Scientist: The target is a DUF2493 domain-containing protein from Siminovitchvirus: MRVLCTGSRDFKNVDMVIDALLELPADSVIIHGGAKGLDKIVDIIARQLGFEVEEYKAEWKGDKREGLYRNSQMLHEGKPEYGLGFRSKLNSKGTNDMLMKMGQAGIPHKIYNDF

The starting antibody Fv, its heavy (HC) and light (LC) chains each numbered sequentially: VH: QVQLPESGPRLVKPSETLSLTCSVSGESISKKHFMWTWIRQHPGKGLEWIGNIMPRGHTSYSPSLKTRLTISIDTSKNQFYLRLNSATAADTAVYYCARIRIEPLPGYSLYFLMDVWGQGTTVTVSS VL: DIVMTQSPLSLPVTPGEPASISCRSSQSFLDPGGYSYLDWYLQKPGQSPQLLIYLVSKRFSGVPDRFSGSGSGTYFTLKISRVEAEDVGVYYCMQQHGLLGTFGQGTKVEIK

The two are predicted to dock like this:
């Protein structure tokens, strides 16, 4: 199953990430955006748990919208079938954009809030 | 106080399926951040890792046994199982089950700590 | 395939003397955090294996400080500073690679 993981740049709850990943089918491919926080945790932990991992980094040109473009690219090129959202607070702009895009694409997803 | 008694037939005929049960007592087999493992010890030889299972059914198998091996879990019975098809004399061993604790490390790395072992059960594959 | 090679395979000892066991891996495993996943187990006569050392050098709960582990890359060592009669048994190293585990062939420590 192709699973897109998104989350706050200041997300720190490693145990929550472990729990969420261990609920996935063992042959899942984990897709993330290569940012700080949640994406870093997922990259390390998913690889150690034996998942295949695909990373989609934004190209930073000093434009904050590059993260939003990367989020659209993950949907188009990553072709996720399911999503996991991890939030340290409600107002995480990049995370909320990704969750919105998954919702608009009809991709089922689960949200984990660490607050 | 966690205990992991192994059980099953002690004699298996060649070509038959070797089947063992590990009964977990003292805690839930579904407890987060644990996985469950099978290890065997051949007569007069060392330990060989067989495979792991997580509560949700994720498995990892030894490459040498993968084609004959099934590990399964029944959380309602607090048990996990080993099935090894097409048994041969080379499968004669003492079989252990064990618990692996998943520990986070600094830098988000995970450590897999094999901290509780069963007593072992001897299985002989012979005519 | 990963191969773990122990030396020596048999180690006769006199109580009170030091002992050293080596473990060599056919591959180096170092995760992005810089950790080597190398453990040491002791199987005393008639008993199940028990964990002694994890993460190369960390003593498990209740393990006496006469046991120490060291090493990096592909070469690791377990040392017993003063062997006691209760330390007899078979010592195994084990390396983790993700969810896979590989044991060494064992080192039998016995009183000579």
């Amino acid at each position: 199953m192709r699973v897109l993981c998104t989350g706050s740049r200041d997300f720190k709850n490693v145990d929550m990430v472990i729990d969420a990943l261990l609920e996935l089918p063992a042959d899942s491919v984990i897709i993330h955006g290569g940012a700080k926080g949640l994406d870093k945790i997922v990259d390390i932990i998913a690889r150690q748990l034996g998942f295949e991992v695909e990373e989609y980094k934004a190209e930073w040109k000093g434009d904050k919208r590059e993260g939003l473009y990367r989020n659209s690219q993950m949907l188009h090129e990553g072709k996720p079938e399911y999503g996991l959202g991890f939030r340290s607070k409600l107002n995480s702009k990049g995370t909320n954009d990704m969750l919105m895009k998954m919702g608009q694409a009809g991709i089922p997803h689960k949200i984990y809030n660490d607050f | 106080q966690v205990q992991l008694p192994e059980s099953g037939p002690r004699l298996v005929k060649p070509s038959e399926t070797l089947s063992l049960t590990c009964s977990v007592s003292g805690e839930s087999i579904s407890k987060k951040h644990f996985m469950w493992t099978w290890i065997r010890q051949h007569p007069g030889k060392g330990l060989e890792w067989i495979g792991n299972i997580m509560p949700r059914g994720h498995t990892s198998y030894s490459p040498s046994l993968k084609t004959r091996l099934t590990i399964s879990i029944d959380t309602s019975k607090n048990q996990f199982y080993l099935r090894l098809n097409s048994a041969t004399a080379a499968d004669t061993a003492v079989y252990y089950c064990a618990r692996i604790r998943i520990e986070p490390l600094p830098g988000y790395s995970l450590y897999f700590l094999m901290d509780v072992w069963g007593q072992g059960t001897t299985v002989t594959v012979s005519s | 395939d990963i191969v773990m090679t122990q030396s020596p395979l048999s180690l006769p000892v006199t109580p009170g003397e030091p002992a050293s066991i080596s473990c060599r891996s056919s591959q180096s495993f170092l995760d992005p955090g810089g950790y080597s996943y190398l453990d040491w187990y002791l199987q005393k006569p008639g008993q199940s294996p028990q964990l002694l050392i994890y993460l190369v050098s960390k003593r498990f709960s209740g393990v006496p400080d006469r046991f120490s582990g060291s090493g990096s890359g592909t070469y690791f060592t377990l040392k017993i500073s003063r062997v006691e009669a209760e330390d007899v048994g078979v010592y195994y190293c084990m390396q983790q690679h993700g969810l896979l585990g590989t044991f060494g062939q064992g080192t039998k420590v016995e009183i000579k």

All structures and binding changes here are predicted, not measured.

Does combining HC His58 to Ile, Ser109 to Asn and Phe112 to Met enhance affinity over the starting design, our reference?

Colleague: No, predicted affinity is greatly diminished. His58 originally rests against target Ala26, Phe112 meets target Leu49, and Ser109 grazes the surface. The mutant has no reliable placement, so its contacts cannot explain the loss.

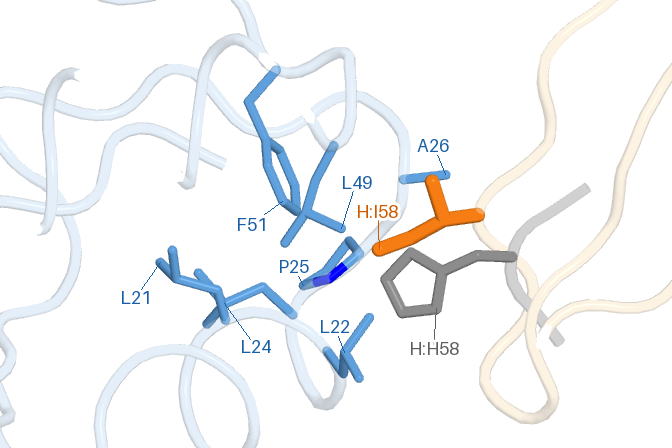
HC His58 to Ile near target Ala26 and Phe51, with the old side chain gray, the new orange and target residues blue. Each close-up shows one of several predicted models, with close polar atoms joined by dashes; the text counts only contacts that most of the models share.

Scientist: True or false: HC Lys32 to Tyr, His33 to Tyr and Tyr108 to Phe together bind less tightly than the reference.

Colleague: True, far less tightly in the prediction. In the reference, Lys32 forms a salt bridge and His33 a hydrogen bond with target Asp19, while Tyr108 lies against target Val14, Lys40, Ile41 and Ile44. Removing Asp19's partners may hurt, but the mutant's orientation is uncertain.

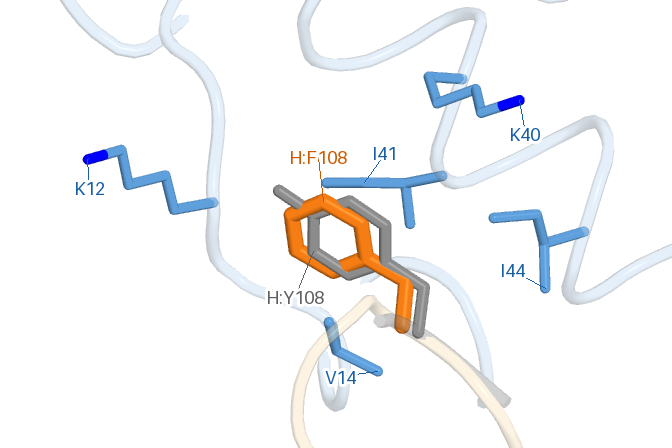
HC Tyr108 to Phe beside target Val14, Lys40, Ile41 and Ile44.

Scientist: Gain, loss or no change from HC Lys32 to Arg with His33 to Tyr?

Colleague: A predicted loss. Arg32 preserves the salt bridge to target Asp19, but Tyr33 keeps only target Ile18, giving up Asp15 and Asp19. HC Tyr108 also leaves target Lys40. Tyrosine seems a poor partner for these aspartates.

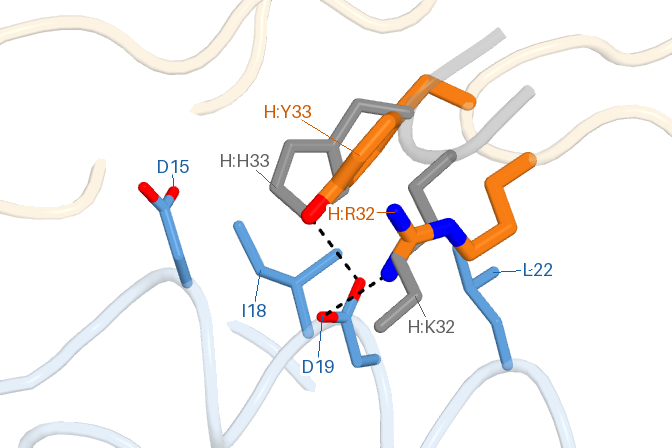
HC Lys32 to Arg and His33 to Tyr near target Asp15, Ile18 and Asp19.

Scientist: Are HC Arg56 to Trp, HC Phe112 to Ser and LC Tyr37 to Phe tolerated together?

Colleague: No, much of the predicted affinity is lost. The original residues touch target Glu23, Leu49 and, faintly, Gln48, respectively. Serine would remove hydrophobic bulk beside Leu49, but with no dependable model of the complex, the cause stays open.

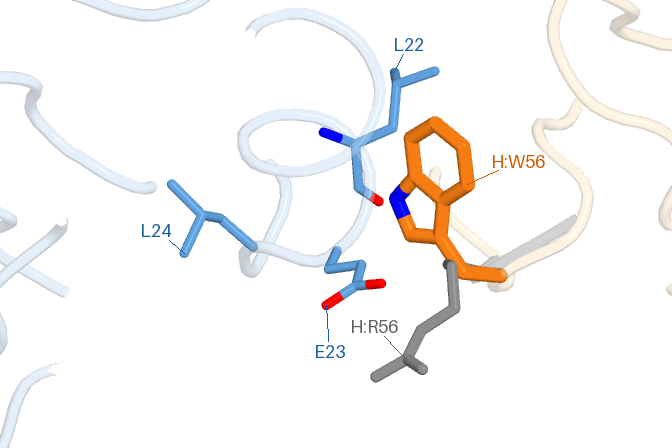
HC Arg56 to Trp near target Leu22 and Glu23, with the mutant overlaid on the reference pose.

Scientist: Could HC Lys32 to Asn with Met54 to Phe weaken the interaction?

Colleague: Unlikely; predicted binding stays similar. Asn32 trades the salt bridge with target Asp19 for a hydrogen bond. Phe54 covers target Leu22 and Leu49 as methionine does, and HC His58 picks up target Phe51. A neutral donor may suffice at 32. The reference stays.

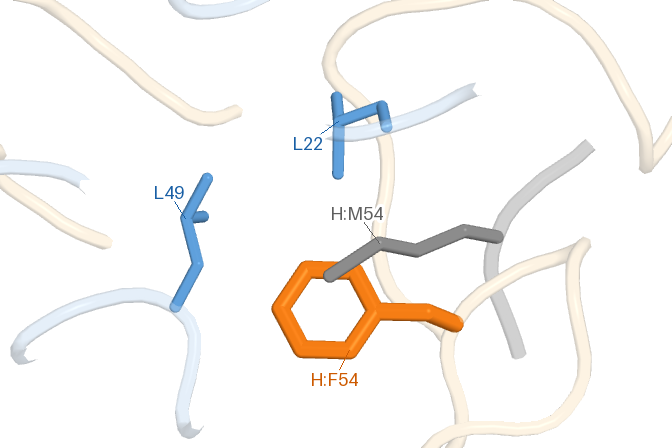
HC Met54 to Phe beside target Leu22 and Leu49.

Scientist: Would HC Tyr108 to Arg, Ser109 to Asn and Phe112 to Leu leave the antibody binding any differently?

Colleague: Yes, it is expected to bind much more weakly. Arginine would replace an aromatic ring with a positive charge beside target Val14, Ile41, Ile44 and the positive Lys40. That looks unfavorable, but the mutant cannot be placed with certainty, and the other substitutions may contribute.

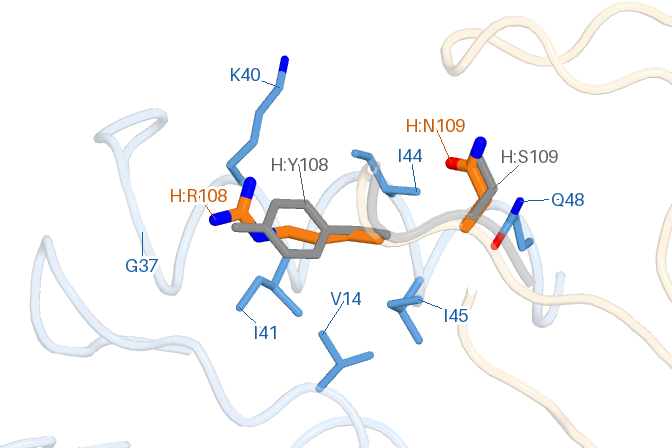
HC Tyr108 to Arg and Ser109 to Asn near target Lys40, Ile44 and Gln48.

Scientist: Does HC Lys32 to His with Arg56 to Phe enhance affinity?

Colleague: No, predicted affinity is comparable. His32 hydrogen-bonds to target Asp19 in place of the salt bridge. Phe56 keeps target Glu23 and adds Leu22, and HC Tyr108 gains a backbone hydrogen bond with target Gln48. These gains may offset the lost charges. Neither substitution is kept.

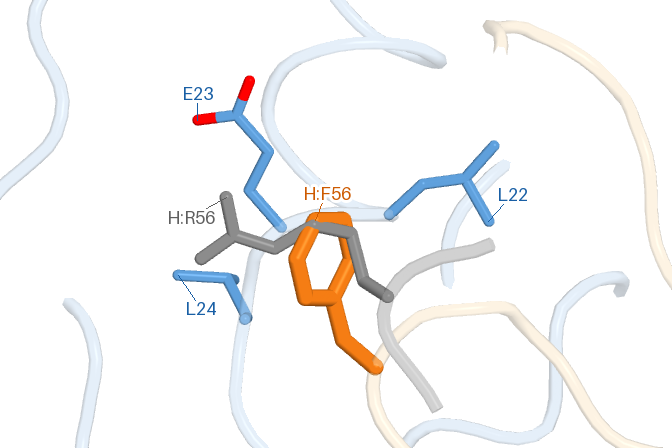
HC Arg56 to Phe beside target Leu22, Glu23 and Leu24.

Scientist: True or false: HC Lys32 to His with His33 to Arg binds less tightly than the reference.

Colleague: False; it is predicted to bind far more tightly and becomes the reference. Arg33 retains target Ile18, forms salt bridges with Asp15 and Asp19, and hydrogen-bonds to Asp15's backbone. His32 shifts from Asp19 to target Glu23. HC Tyr108 gains the backbone bond with target Gln48, while HC Met54 loses target Leu22. Arginine's long, charged side chain plausibly suits the paired aspartates, though it is not tested alone.

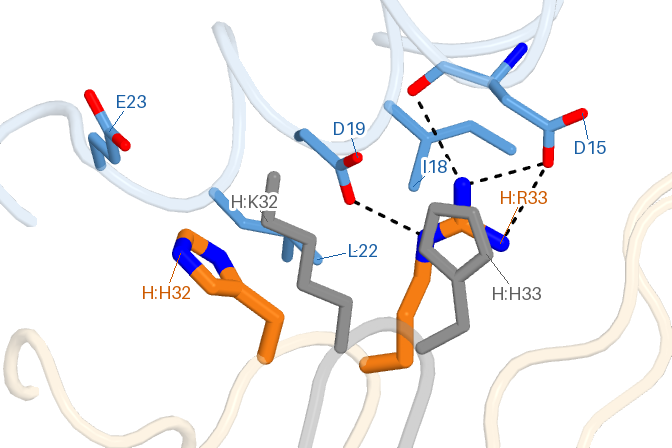
HC Lys32 to His and His33 to Arg near target Asp15, Asp19 and Glu23.

Scientist: Gain, loss or no change from HC His32 to Glu with Met54 to Trp?

Colleague: A large predicted loss. Where histidine touches target Glu23, glutamate puts a negative charge near both Glu23 and Asp19. Trp54 keeps target Leu49 and adds Leu22, so repulsion seems the likelier cause.

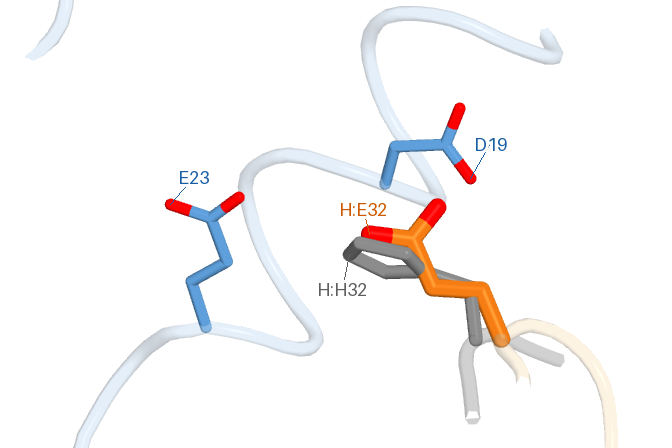
HC His32 to Glu near target Asp19 and Glu23.

Scientist: Are HC Met54 to Leu, Gly57 to Trp and Pro104 to Glu tolerated together?

Colleague: No, computed affinity falls sharply. Leu54 loses target Leu49 and only brushes Leu22, and Trp57 finds no lasting partner. Glu104 exchanges proline's contact with target Ile18 for Val14, bringing its charge near Asp15. HC Ile102 loses target Leu22, and HC Tyr108 its bond with target Gln48. Repulsion and poorer packing may both matter.

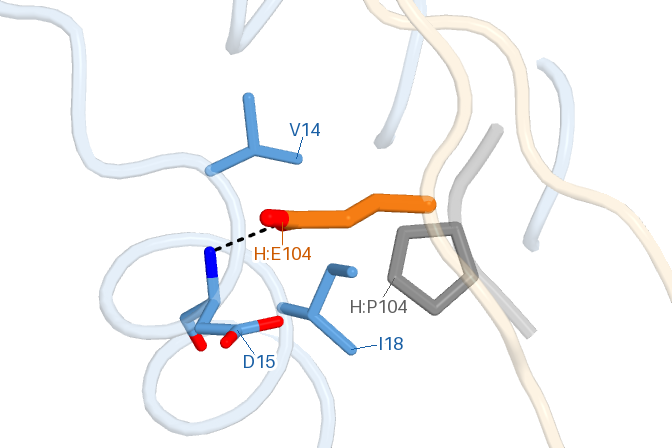
HC Pro104 to Glu near target Val14, Asp15 and Ile18.

Scientist: Could HC Phe34 to Leu, HC Arg56 to Lys and LC Leu100 to Thr weaken the interaction?

Colleague: Unlikely; they are predicted to strengthen it, and all enter the reference. Lys56 forms a salt bridge with target Glu23, replacing arginine's bond to that residue's backbone and its contact with Leu24. LC Pro32 and Leu99 gain target Ile44 and Leu49, respectively, while HC His32 leaves Glu23. Positions 34 and 100 make no consistent target contact before or after, but could help indirectly.

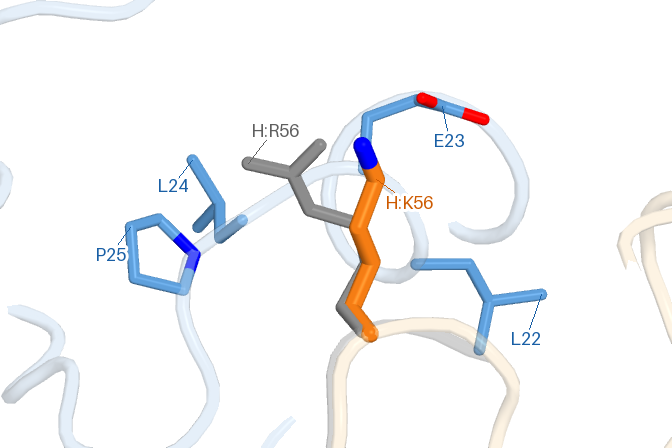
HC Arg56 to Lys beside target Glu23 and Leu24.

Scientist: Would HC Arg33 to His, Ser60 to Thr and Ser109 to Ala change binding?

Colleague: Yes, predicted binding is weaker. His33 still touches target Asp15 and Ile18 and hydrogen-bonds to Asp19, but the salt bridges and the bond to Asp15's backbone disappear. Position 60 remains without a steady partner and 109 still skims target Gln48, so losing arginine is the likeliest explanation.

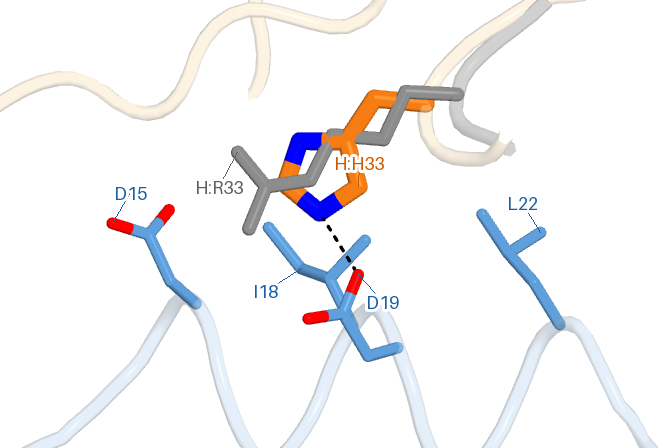
HC Arg33 to His near target Asp15, Ile18 and Asp19.

Scientist: Does HC His58 to Asn with LC Leu30 to Gln enhance affinity?

Colleague: No, it is comparable in the prediction, so the reference stays. The smaller Asn58 keeps target Ala26 but loses Phe51, and neither residue at LC 30 engages the target steadily. HC Lys56 loses its salt bridge with target Glu23, suggesting that pairing is dispensable.

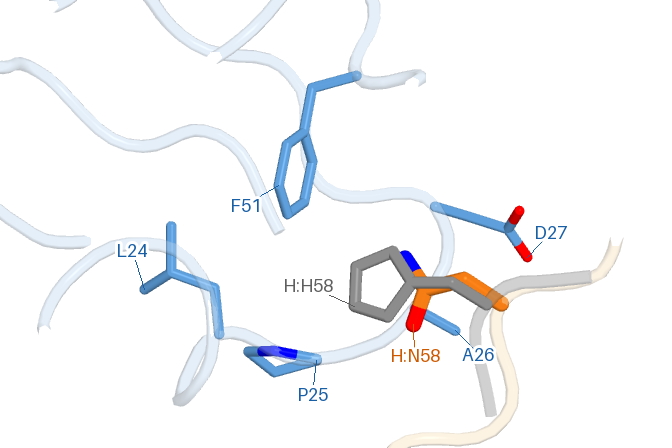
HC His58 to Asn near target Ala26 and Phe51.

Scientist: True or false: HC His58 to Asn, HC Ser109 to Ala and LC Tyr37 to Gln together bind less tightly than the reference.

Colleague: False; predicted binding is tighter, and all are carried forward. Asn58 again keeps target Ala26 without Phe51, and the HC Lys56 salt bridge again goes. Ala109 grazes target Gln48 like serine, while Gln37 gives up tyrosine's faint contact there. These contacts do not explain the gain.

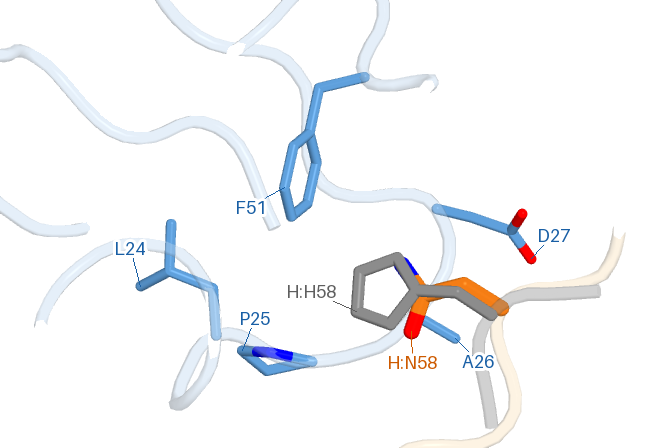
HC His58 to Asn beside target Pro25, Ala26 and Phe51.

Scientist: Gain, loss or no change from HC Tyr108 to Phe, HC Ala109 to Gly and LC Gly98 to Lys?

Colleague: A large predicted loss. Phe108 retains tyrosine's packing but not the backbone bond with target Gln48. Gly109 only skims the target, and Lys98, like glycine, has no stable contact. LC Asp31 gains a hydrogen bond to Gln48, but LC Pro32, HC Met54 and HC Pro104 lose target Gln48, Leu49 and Ile18, respectively. Glycine may loosen the loop, though no substitution is isolated.

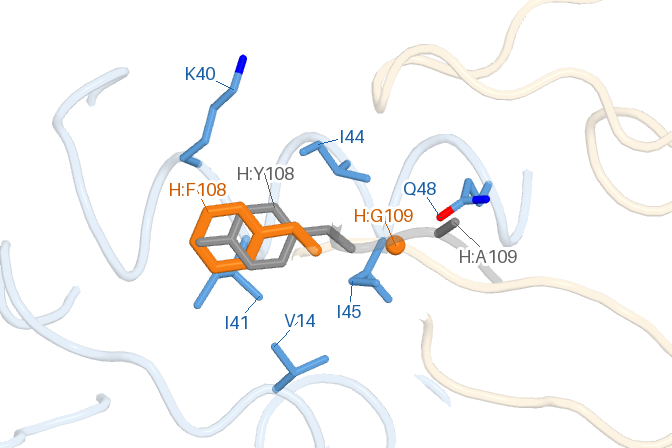
HC Tyr108 to Phe and Ala109 to Gly near target Ile41, Ile44 and Gln48.

Scientist: Which design is best overall, and what does this target want?

Colleague: The best carries HC His32, Arg33, Leu34, Lys56, Asn58 and Ala109 with LC Gln37 and Thr100. It has a confidently modelled interface and is predicted to bind far better than the start: VH: QVQLPESGPRLVKPSETLSLTCSVSGESISKHRLMWTWIRQHPGKGLEWIGNIMPKGNTSYSPSLKTRLTISIDTSKNQFYLRLNSATAADTAVYYCARIRIEPLPGYALYFLMDVWGQGTTVTVSS VL: DIVMTQSPLSLPVTPGEPASISCRSSQSFLDPGGYSQLDWYLQKPGQSPQLLIYLVSKRFSGVPDRFSGSGSGTYFTLKISRVEAEDVGVYYCMQQHGLTGTFGQGTKVEIK

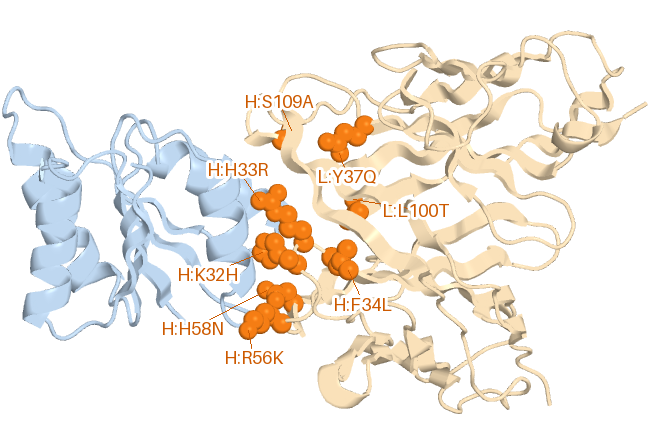
The final complex, with the target pale blue, the antibody pale orange and side chains differing from the start as orange spheres.

Colleague: The predictions favor positive or hydrogen-bond-donating side chains against the target's acidic stretch: arginine at HC 33 for Asp15 and Asp19, a donor such as histidine at HC 32, and lysine at HC 56 beside Glu23, although its salt bridge seems optional.

They also favor nonpolar cover for the target's helices. HC Tyr108 covers Val14, Lys40, Ile41 and Ile44; HC Leu110 covers Ile18, Ile45 and Leu49; and both make backbone hydrogen bonds with Gln48. HC Met54, Ile102 and Pro104 and LC Pro32 and Leu99 complete the packing.

They argue against glutamate at HC 32 or 104 and tyrosine at HC 33. Every mutant replacing HC Tyr108 or Phe112 has much weaker predicted binding, always alongside other substitutions, so keeping both aromatic residues is the cautious choice.